# Minibinder design against a Pontibacter SecDF P1 head subdomain domain-containing protein

Target sequence: MKSVLTIVLFLLSYSETIAQEKLQTGQYLFSETGTAIVRLKGTDEVFSVNPEPVLTIQDFEEAIVGYAQAPKGRSRVLLIKLSPEGQRKFREFTLQNIGKMSGTVISGELYTAIEIMTMVDIQYLEIRMPGTKRSTKQLVNDLNAEIARNNK

Starting binder: MSEELKKIVKRFEKFLEKASPEEREFNIKEFEKGLKKVEKGEPAPVRLYITVGGKQYGAIAMIPPDKKKEQ

Folding the sequences together gives this model.
Amino acid sequence: MKSVLTIVLFLLSYSETIAQEKLQTGQYLFSETGTAIVRLKGTDEVFSVNPEPVLTIQDFEEAIVGYAQAPKGRSRVLLIKLSPEGQRKFREFTLQNIGKMSGTVISGELYTAIEIMTMVDIQYLEIRMPGTKRSTKQLVNDLNAEIARNNK
Amino acid sequence: MSEELKKIVKRFEKFLEKASPEEREFNIKEFEKGLKKVEKGEPAPVRLYITVGGKQYGAIAMIPPDKKKEQ
Repeated sequence: MKSVLTIVLFLLSYSETIAQEKLQTGQYLFSETGTAIVRLKGTDEVFSVNPEPVLTIQDFEEAIVGYAQAPKGRSRVLLIKLSPEGQRKFREFTLQNIGKMSGTVISGELYTAIEIMTMVDIQYLEIRMPGTKRSTKQLVNDLNAEIARNNK
Repeated sequence: MSEELKKIVKRFEKFLEKASPEEREFNIKEFEKGLKKVEKGEPAPVRLYITVGGKQYGAIAMIPPDKKKEQ
């Protein structure tokens, strides 16, 4: 009855194709063993991430439009202010994950892919925004609404 | 140069392997700005960016402060 084993093995491999739930807004560690798959917004590149966020919306205090220098002049950025606890969590997270990548997910979409070179102690996450000024302001407004809903 | 800074420089060089000449120059200047800040005894964050195949990648480092004030 070798056909039964073949059918069972096929069914087991078929069951590994599972639809992924949308990731919460937060900061995530990239990992080859991560079970969540996200696409970097505006690209065709995908990443495997650990689905347990290292920062959540509760760790974000505020989002604002900012500007930073880039090779071709000033670039718009999304700045996300971390709470004191969020900053502490990010510091410890980066210390434990030097050499790895992480990224910020907002409303289920991955916005950045950043290599961690050292322990980092910063108050603001900085995300480059190549789109329009209007689209950047829209994202900031939506993120601040989400922050307000979750921090009461 | 401290051992920690040497490791950071090595990671920086690896990050820039695929950078265009323009991006390489920009990122080196950003790193140099961080080095100047740490001469005052304070750590400095440095954010780096490259574009590969039209896709932007970043890196972040905290350059350690220059602790040695021997004089």

All structures here are predicted, and every binding outcome is computed from them rather than measured.

## The helices and strands facing the target

The first mutant changes the binder by R to Y at position 11 and R to V at position 47. R11, in helix 1, packs against target M117 and hydrogen-bonds to its backbone. R47, in strand 1, bonds to the backbone of target Y124 and forms a salt bridge with E126. Under these edits, predicted interaction is strongly disfavoured. Y11 keeps only the packing, V47 loses contact, and binder F15 and L48 leave target M117. Disturbed packing around that methionine may contribute.

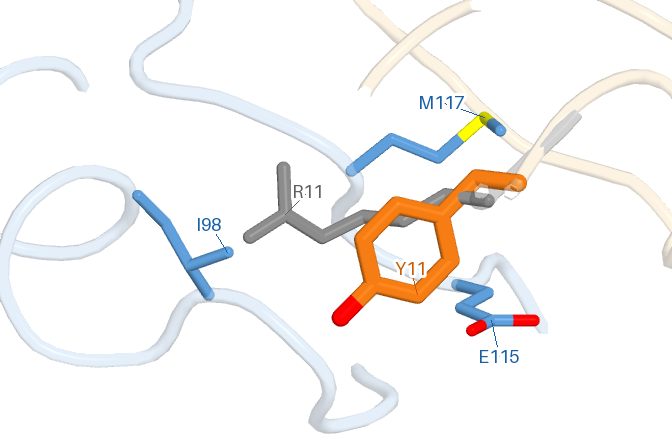
R to Y at position 11 near target I98, E115 and M117, with the old side chain gray, the new one orange and target residues blue. Each close-up shows one of several predicted models, with close polar atoms joined by dashes; a bond that most other predictions lack is treated as absent in the text.

Next come F to I at position 26 and I to H at position 60. In helix 2, F26 covers target Q69, A70 and P71. In strand 2, I60 packs against target I114 and V120 and pairs its backbone with E115 and M117. Edited this way, the binder is predicted to bind much less strongly. I26 reaches only target P71, and H60 loses V120, so reduced hydrophobic contact is a likely cause.

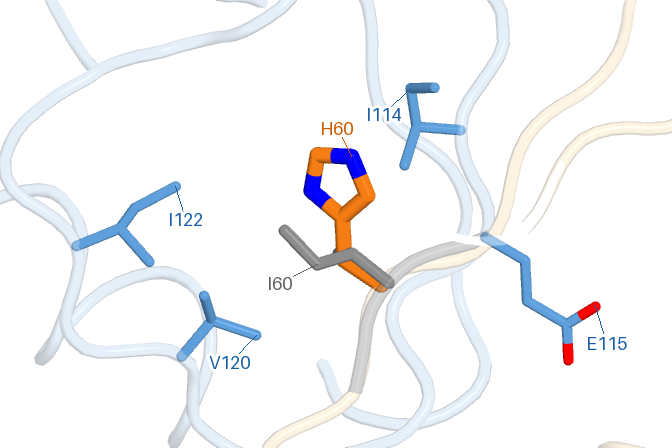
I to H at position 60, with target I114, E115, V120 and I122.

Another mutant takes R to K at position 47 and K to E at position 55. Binder R47 holds target Y124 and E126, while K55, in strand 2, touches target T43 and E45 and pairs with D44. These edits weaken predicted binding. K47 keeps only the salt bridge, and E55 moves to target A70 and S75, perhaps repelled by the acidic D44 and E45.

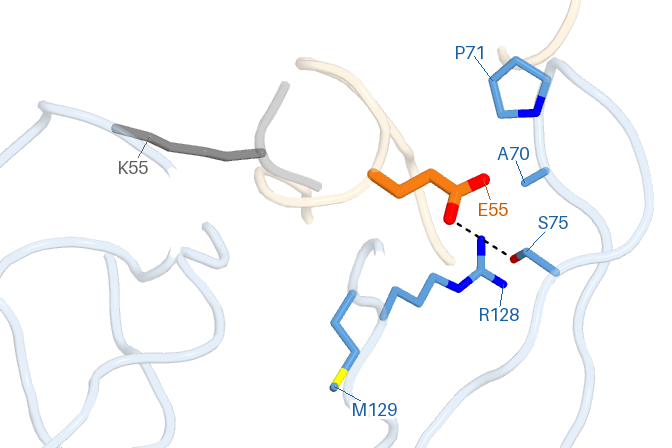
K to E at position 55, with the old binder laid onto the new pose near target A70, P71 and S75.

E to G at position 22 and A to E at position 61 alter residues that touch target P71 and M117, respectively. This binder is predicted to fall far short of the parent sequence. G22 loses contact, and the pose shifts, with E61 meeting target T118, V120 and D121. A charge may fit poorly beside the methionine, and glycine may loosen helix 2.

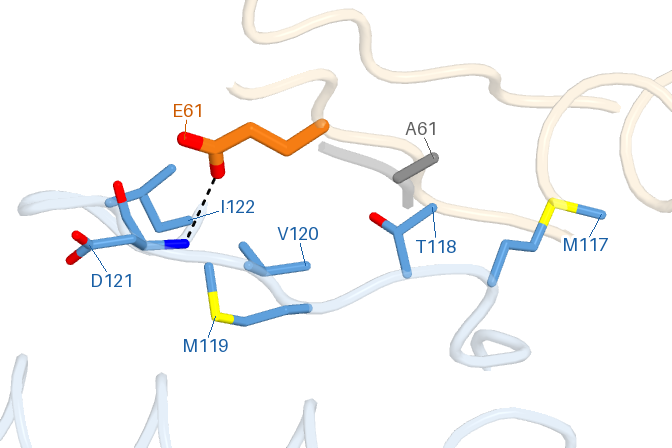
A to E at position 61, with target M117, T118, V120 and D121.

R to I at position 47 comes with Q to K at position 56. The arginine bonds to target Y124 and E126, and the glutamine lies against target R128. The pair is a predicted loss for binding. I47 merely packs on target E126, and K56 leaves R128 to graze L40, possibly because like charges repel.

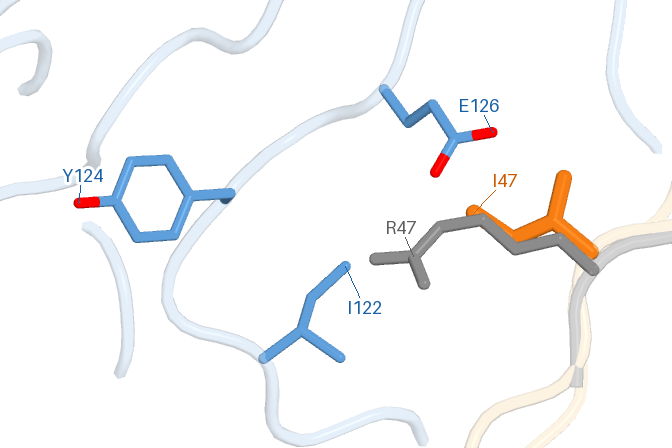
R to I at position 47, with target I122, Y124 and E126.

## The paired strand and its neighbours

G to R at position 58 and I to M at position 60 both lie in strand 2. G58 pairs with the backbone of target A113 and E115, and I60 rests on target I114 and V120. Swap these in and the binder is predicted to end up much weaker. M60 retains the contacts, while R58 gains a salt bridge to target E126 but loses the A113 pairing. Arginine may be too bulky here.

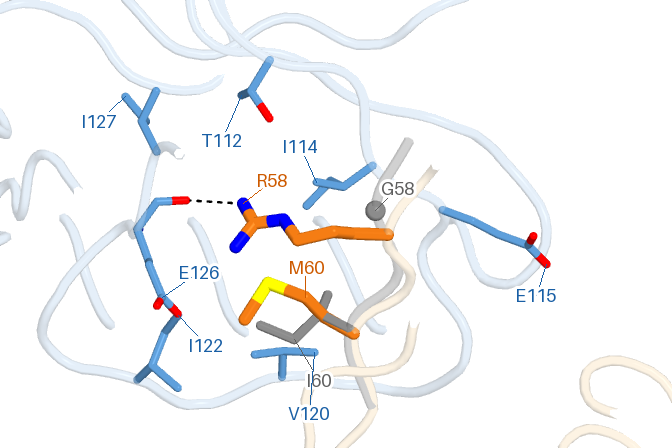
G to R at position 58 and I to M at position 60, with target I114, E115, V120 and E126.

R to Q at position 11 replaces the arginine bonded to the backbone of target M117. Under this edit, predicted interaction is essentially unaffected. Q11 packs on the methionine without that bond, which therefore seems dispensable.

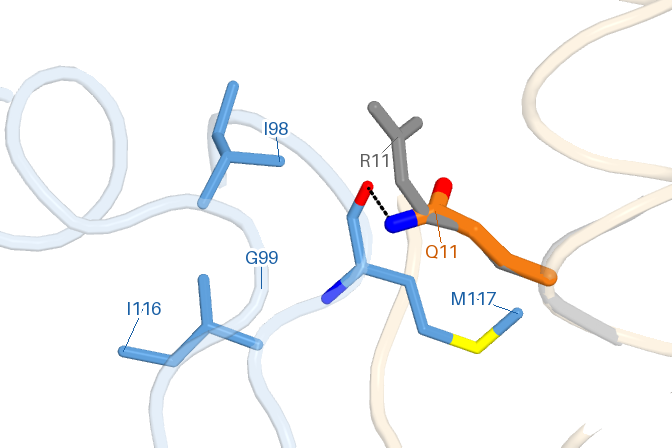
R to Q at position 11, with target I98, I116 and M117.

Y to H at position 49 and A to L at position 61 change a strand 1 residue touching target R128 and a strand 2 residue touching target M117. With these edits, the binder is expected to bind more strongly, and it becomes the parent sequence. H49 hydrogen-bonds to target R128 and reaches P71, while L61 covers both M117 and T118. Either the new bond or the broader nonpolar contact could help.

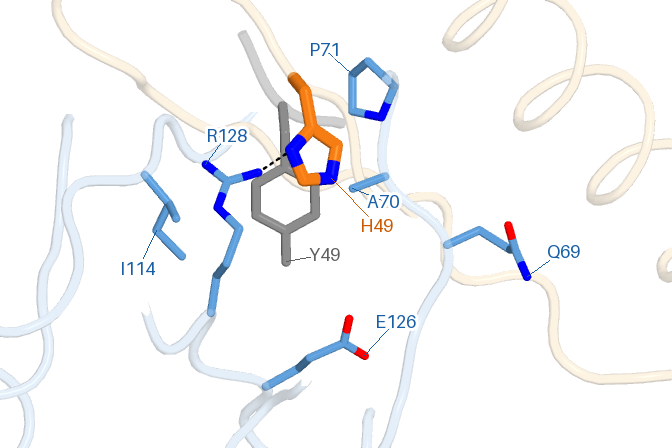
Y to H at position 49, with target A70, P71, E126 and R128.

The next mutant has H to Y at position 49 and G to A at position 58. H49 bonds to target R128, and G58 pairs with target A113 and E115. These edits leave predicted binding about as it is, and neither is kept. Y49 packs without the hydrogen bond, and A58 trades the pairing with target A113 for contact with I114. This hints that binder L61 matters more than H49, though the alanine could mask a loss.

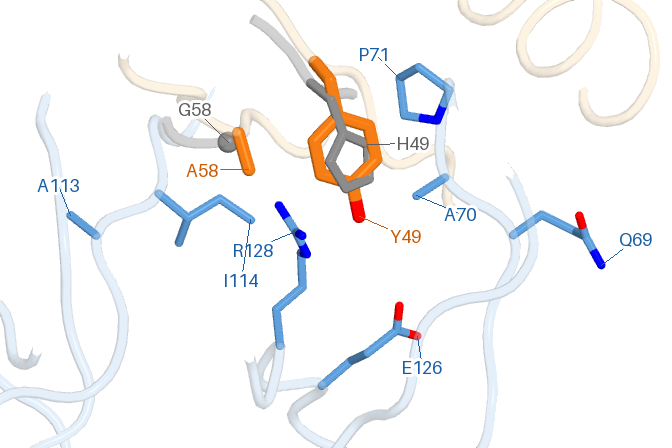
H to Y at position 49 and G to A at position 58, with target P71, A113, I114 and R128.

## The surface around target M117

F to Y at position 15 accompanies A to Q at position 59. F15, in helix 1, grazes target E115 and M117, and A59 packs against both. The mutant is predicted to underperform the parent sequence badly. Y15 touches target M117, but Q59 leaves it for I114 and the E115 backbone, and binder G58 loses its pairing with target A113. The longer side chain may crowd the paired strands.

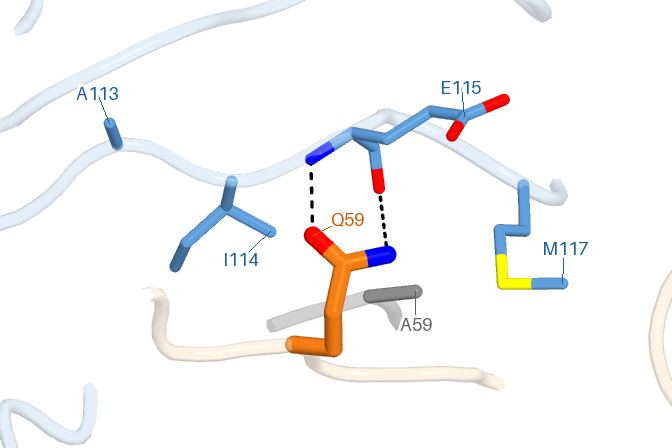
A to Q at position 59, with target A113, I114, E115 and M117.

F to W at position 26 and L to K at position 48 replace the ring on target Q69, A70 and P71 and a leucine on target M117. Together they are a large predicted loss. Both new residues keep those partners, but binder I60 loses its backbone bond to target E115. A partly buried lysine or an oversized ring could strain the pairing.

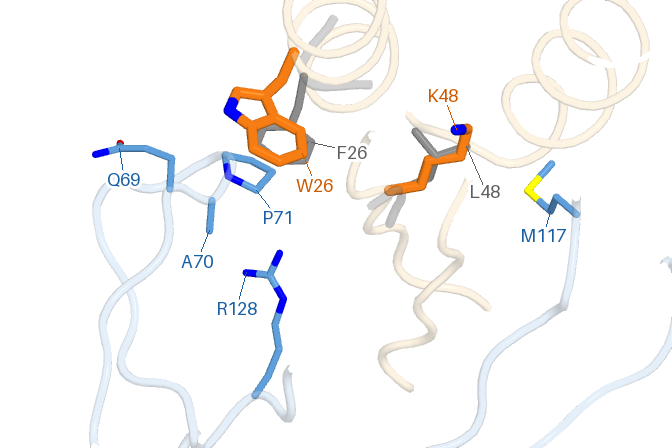
F to W at position 26 and L to K at position 48, with target Q69, A70, P71 and M117.

F to M at position 12 changes a residue that only brushes target M117, and P to L at position 64 changes a loop residue with no steady target contact. Swap both in and the binder is predicted to be stronger, making this the parent sequence. M12 still only brushes the target and L64 stays clear of it, so the contacts do not explain the gain.

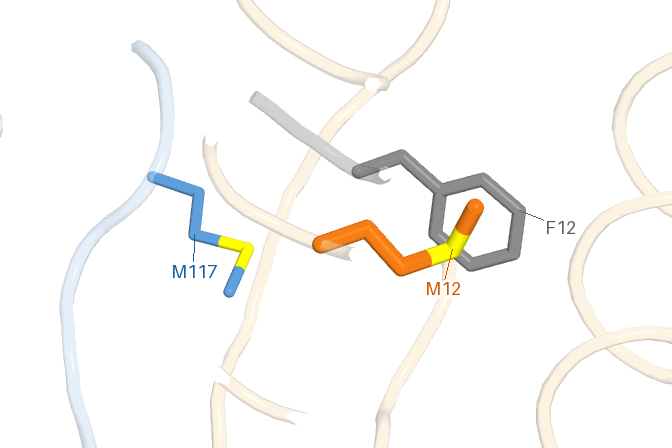
F to M at position 12, with target M117.

Helix 1 then takes E to D at position 4 and F to L at position 15. E4 grazes target T118, and F15 now packs against target M117. Under these edits, predicted interaction is heavily disfavoured. D4 loses contact, while L15 still meets the methionine. These small changes explain little, though the ring may support the binder's core.

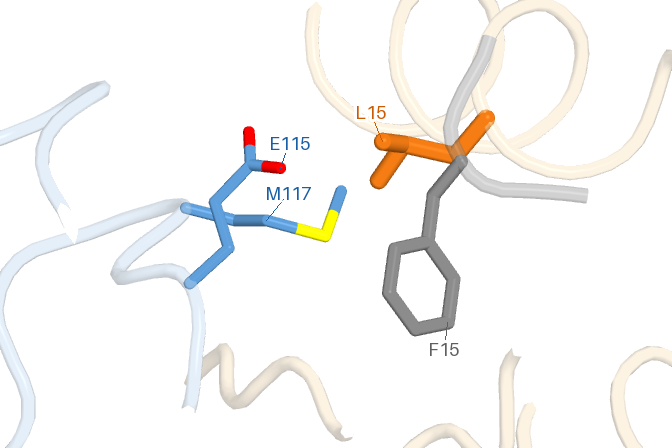
F to L at position 15, with target E115 and M117.

M to F at position 12 is paired with Y to I at position 57. M12 skims target M117, and Y57, in strand 2, packs against target E45 and hydrogen-bonds to it. So edited, the binder is expected to bind less strongly. F12 also skims the methionine, while I57 moves to target M101. Losing the tyrosine's bond may cost something, as may undoing the earlier edit at position 12.

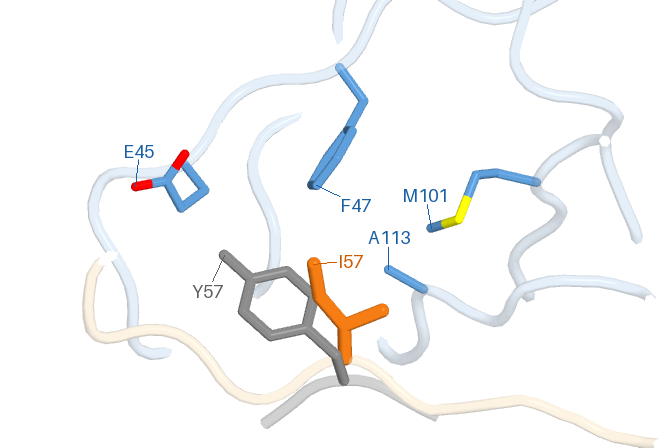
Y to I at position 57, with target E45, F47, M101 and A113.

I to N at position 8 and L to T at position 61 replace two residues resting on target T118, the leucine also covering M117. These edits weaken modelled binding. N8 makes only glancing contact, T61 hydrogen-bonds to target T118, and binder F15 leaves target M117. The new bond apparently does not make up for lost nonpolar packing.

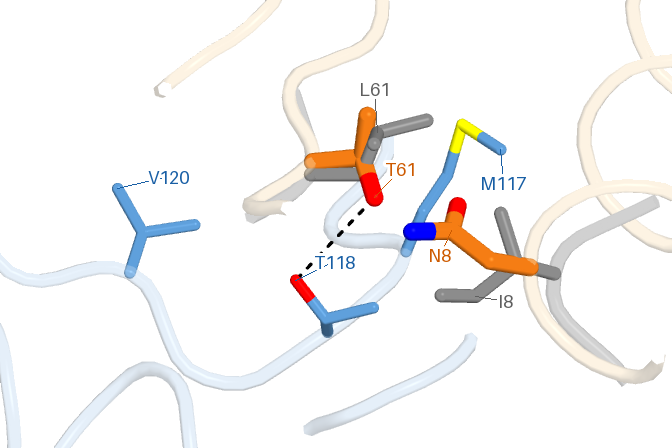
I to N at position 8 and L to T at position 61, with target M117, T118 and V120.

## The flanks and centre of the sheet

K to V at position 55 replaces a lysine that forms a salt bridge with target D44 and touches E45. This mutant is predicted to outbind the parent sequence and takes its place. V55 packs against target T43 and E45. A compact side chain that favours strands may suit this spot better than a flexible, exposed charge.

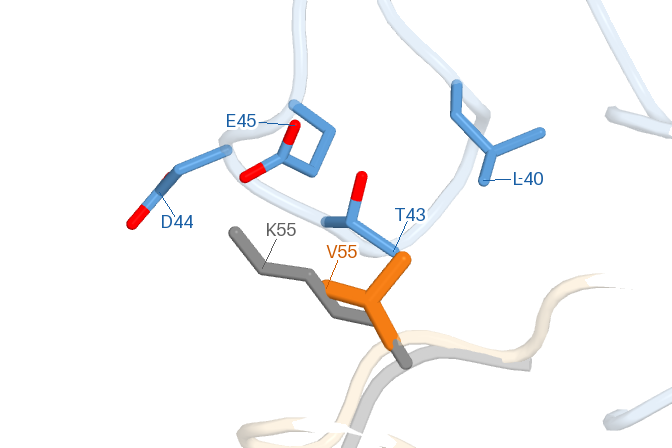
K to V at position 55, with target L40, T43, D44 and E45.

R to N at position 47 removes the arginine that bonds to target Y124 and E126. The edit is predicted to be roughly binding-neutral and is not kept. N47 scarcely reaches target E126, so the salt bridge appears optional. Earlier losses involving this position may owe more to the accompanying edits.

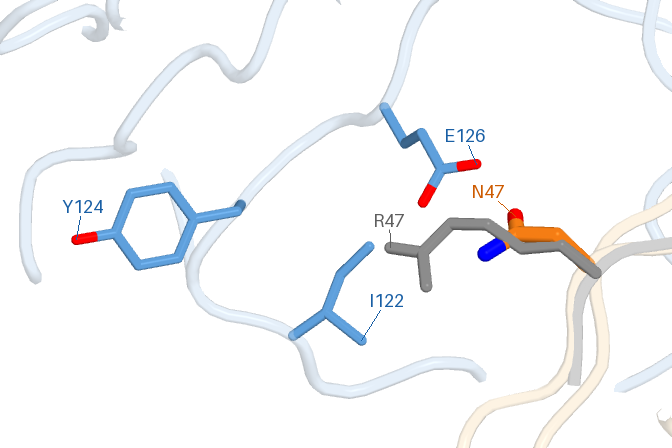
R to N at position 47, with target I122, Y124 and E126.

M to R at position 12 and P to G at position 45 alter a residue grazing target M117 and a strand 1 proline on target I122. Swap them in and predicted binding stays close to that of the parent sequence, which is retained. R12 still grazes the methionine and G45 loses contact, suggesting that neither original side chain is essential.

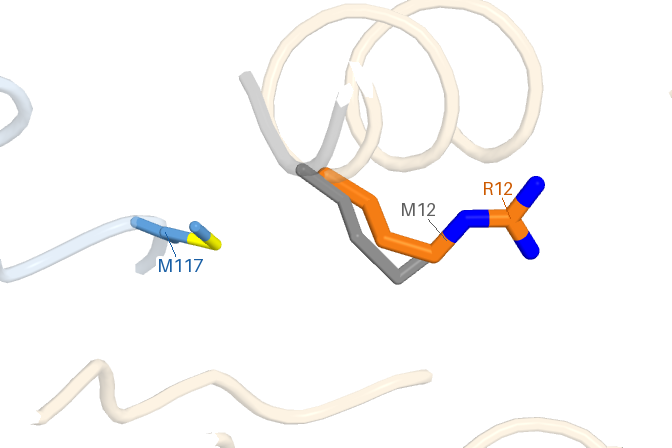
M to R at position 12, with target M117.

V to P at position 55 comes with I to L at position 60. V55 touches target T43 and E45, and I60 touches target I114 and V120. Under these edits, predicted interaction is sharply disfavoured. P55 moves to target P130, and L60 trades target V120 for F90 while keeping its backbone bonds. Proline may distort the strand, or leucine may fit less well.

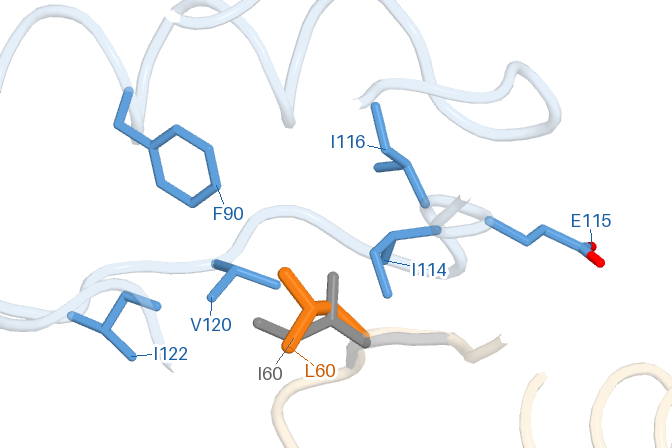
I to L at position 60, with target F90, I114, E115 and V120.

## The whole interface

The best design carries F to M at position 12, Y to H at position 49, K to V at position 55, A to L at position 61 and P to L at position 64. It is predicted to bind far better than the start, with a confidently modelled interface.

Final binder: MSEELKKIVKRMEKFLEKASPEEREFNIKEFEKGLKKVEKGEPAPVRLHITVGGVQYGAILMILPDKKKEQ

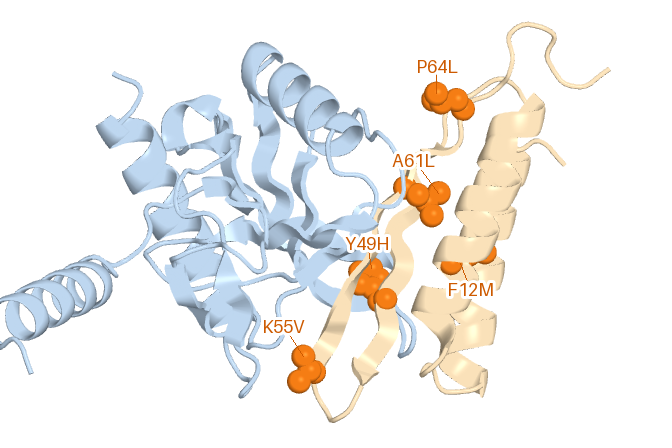
The final complex, with the target pale blue, the binder pale orange and side chains that differ from the start as orange spheres.

The predictions favour a binder whose positions 58 to 62 run along target A113 to D121, held by backbone hydrogen bonds. That strand does best with glycine or alanine at 58, alanine at 59, isoleucine at 60 and leucine at 61. Binder I8, F15, L48 and L61 supply nonpolar cover for target M117 and T118. On the flanks, the favoured design places F26 on target Q69 to P71, and V55 and Y57 beside target E45. Only the valine's benefit is isolated by a single edit.

The arginines at binder positions 11 and 47 appear replaceable by glutamine and asparagine, respectively. The predictions argue against bulk at 58 and 59, charge at 48 and 61, lysine at 56, glutamate or proline at 55, and polar replacements for the nonpolar contacts, although each of these warnings rests on paired edits.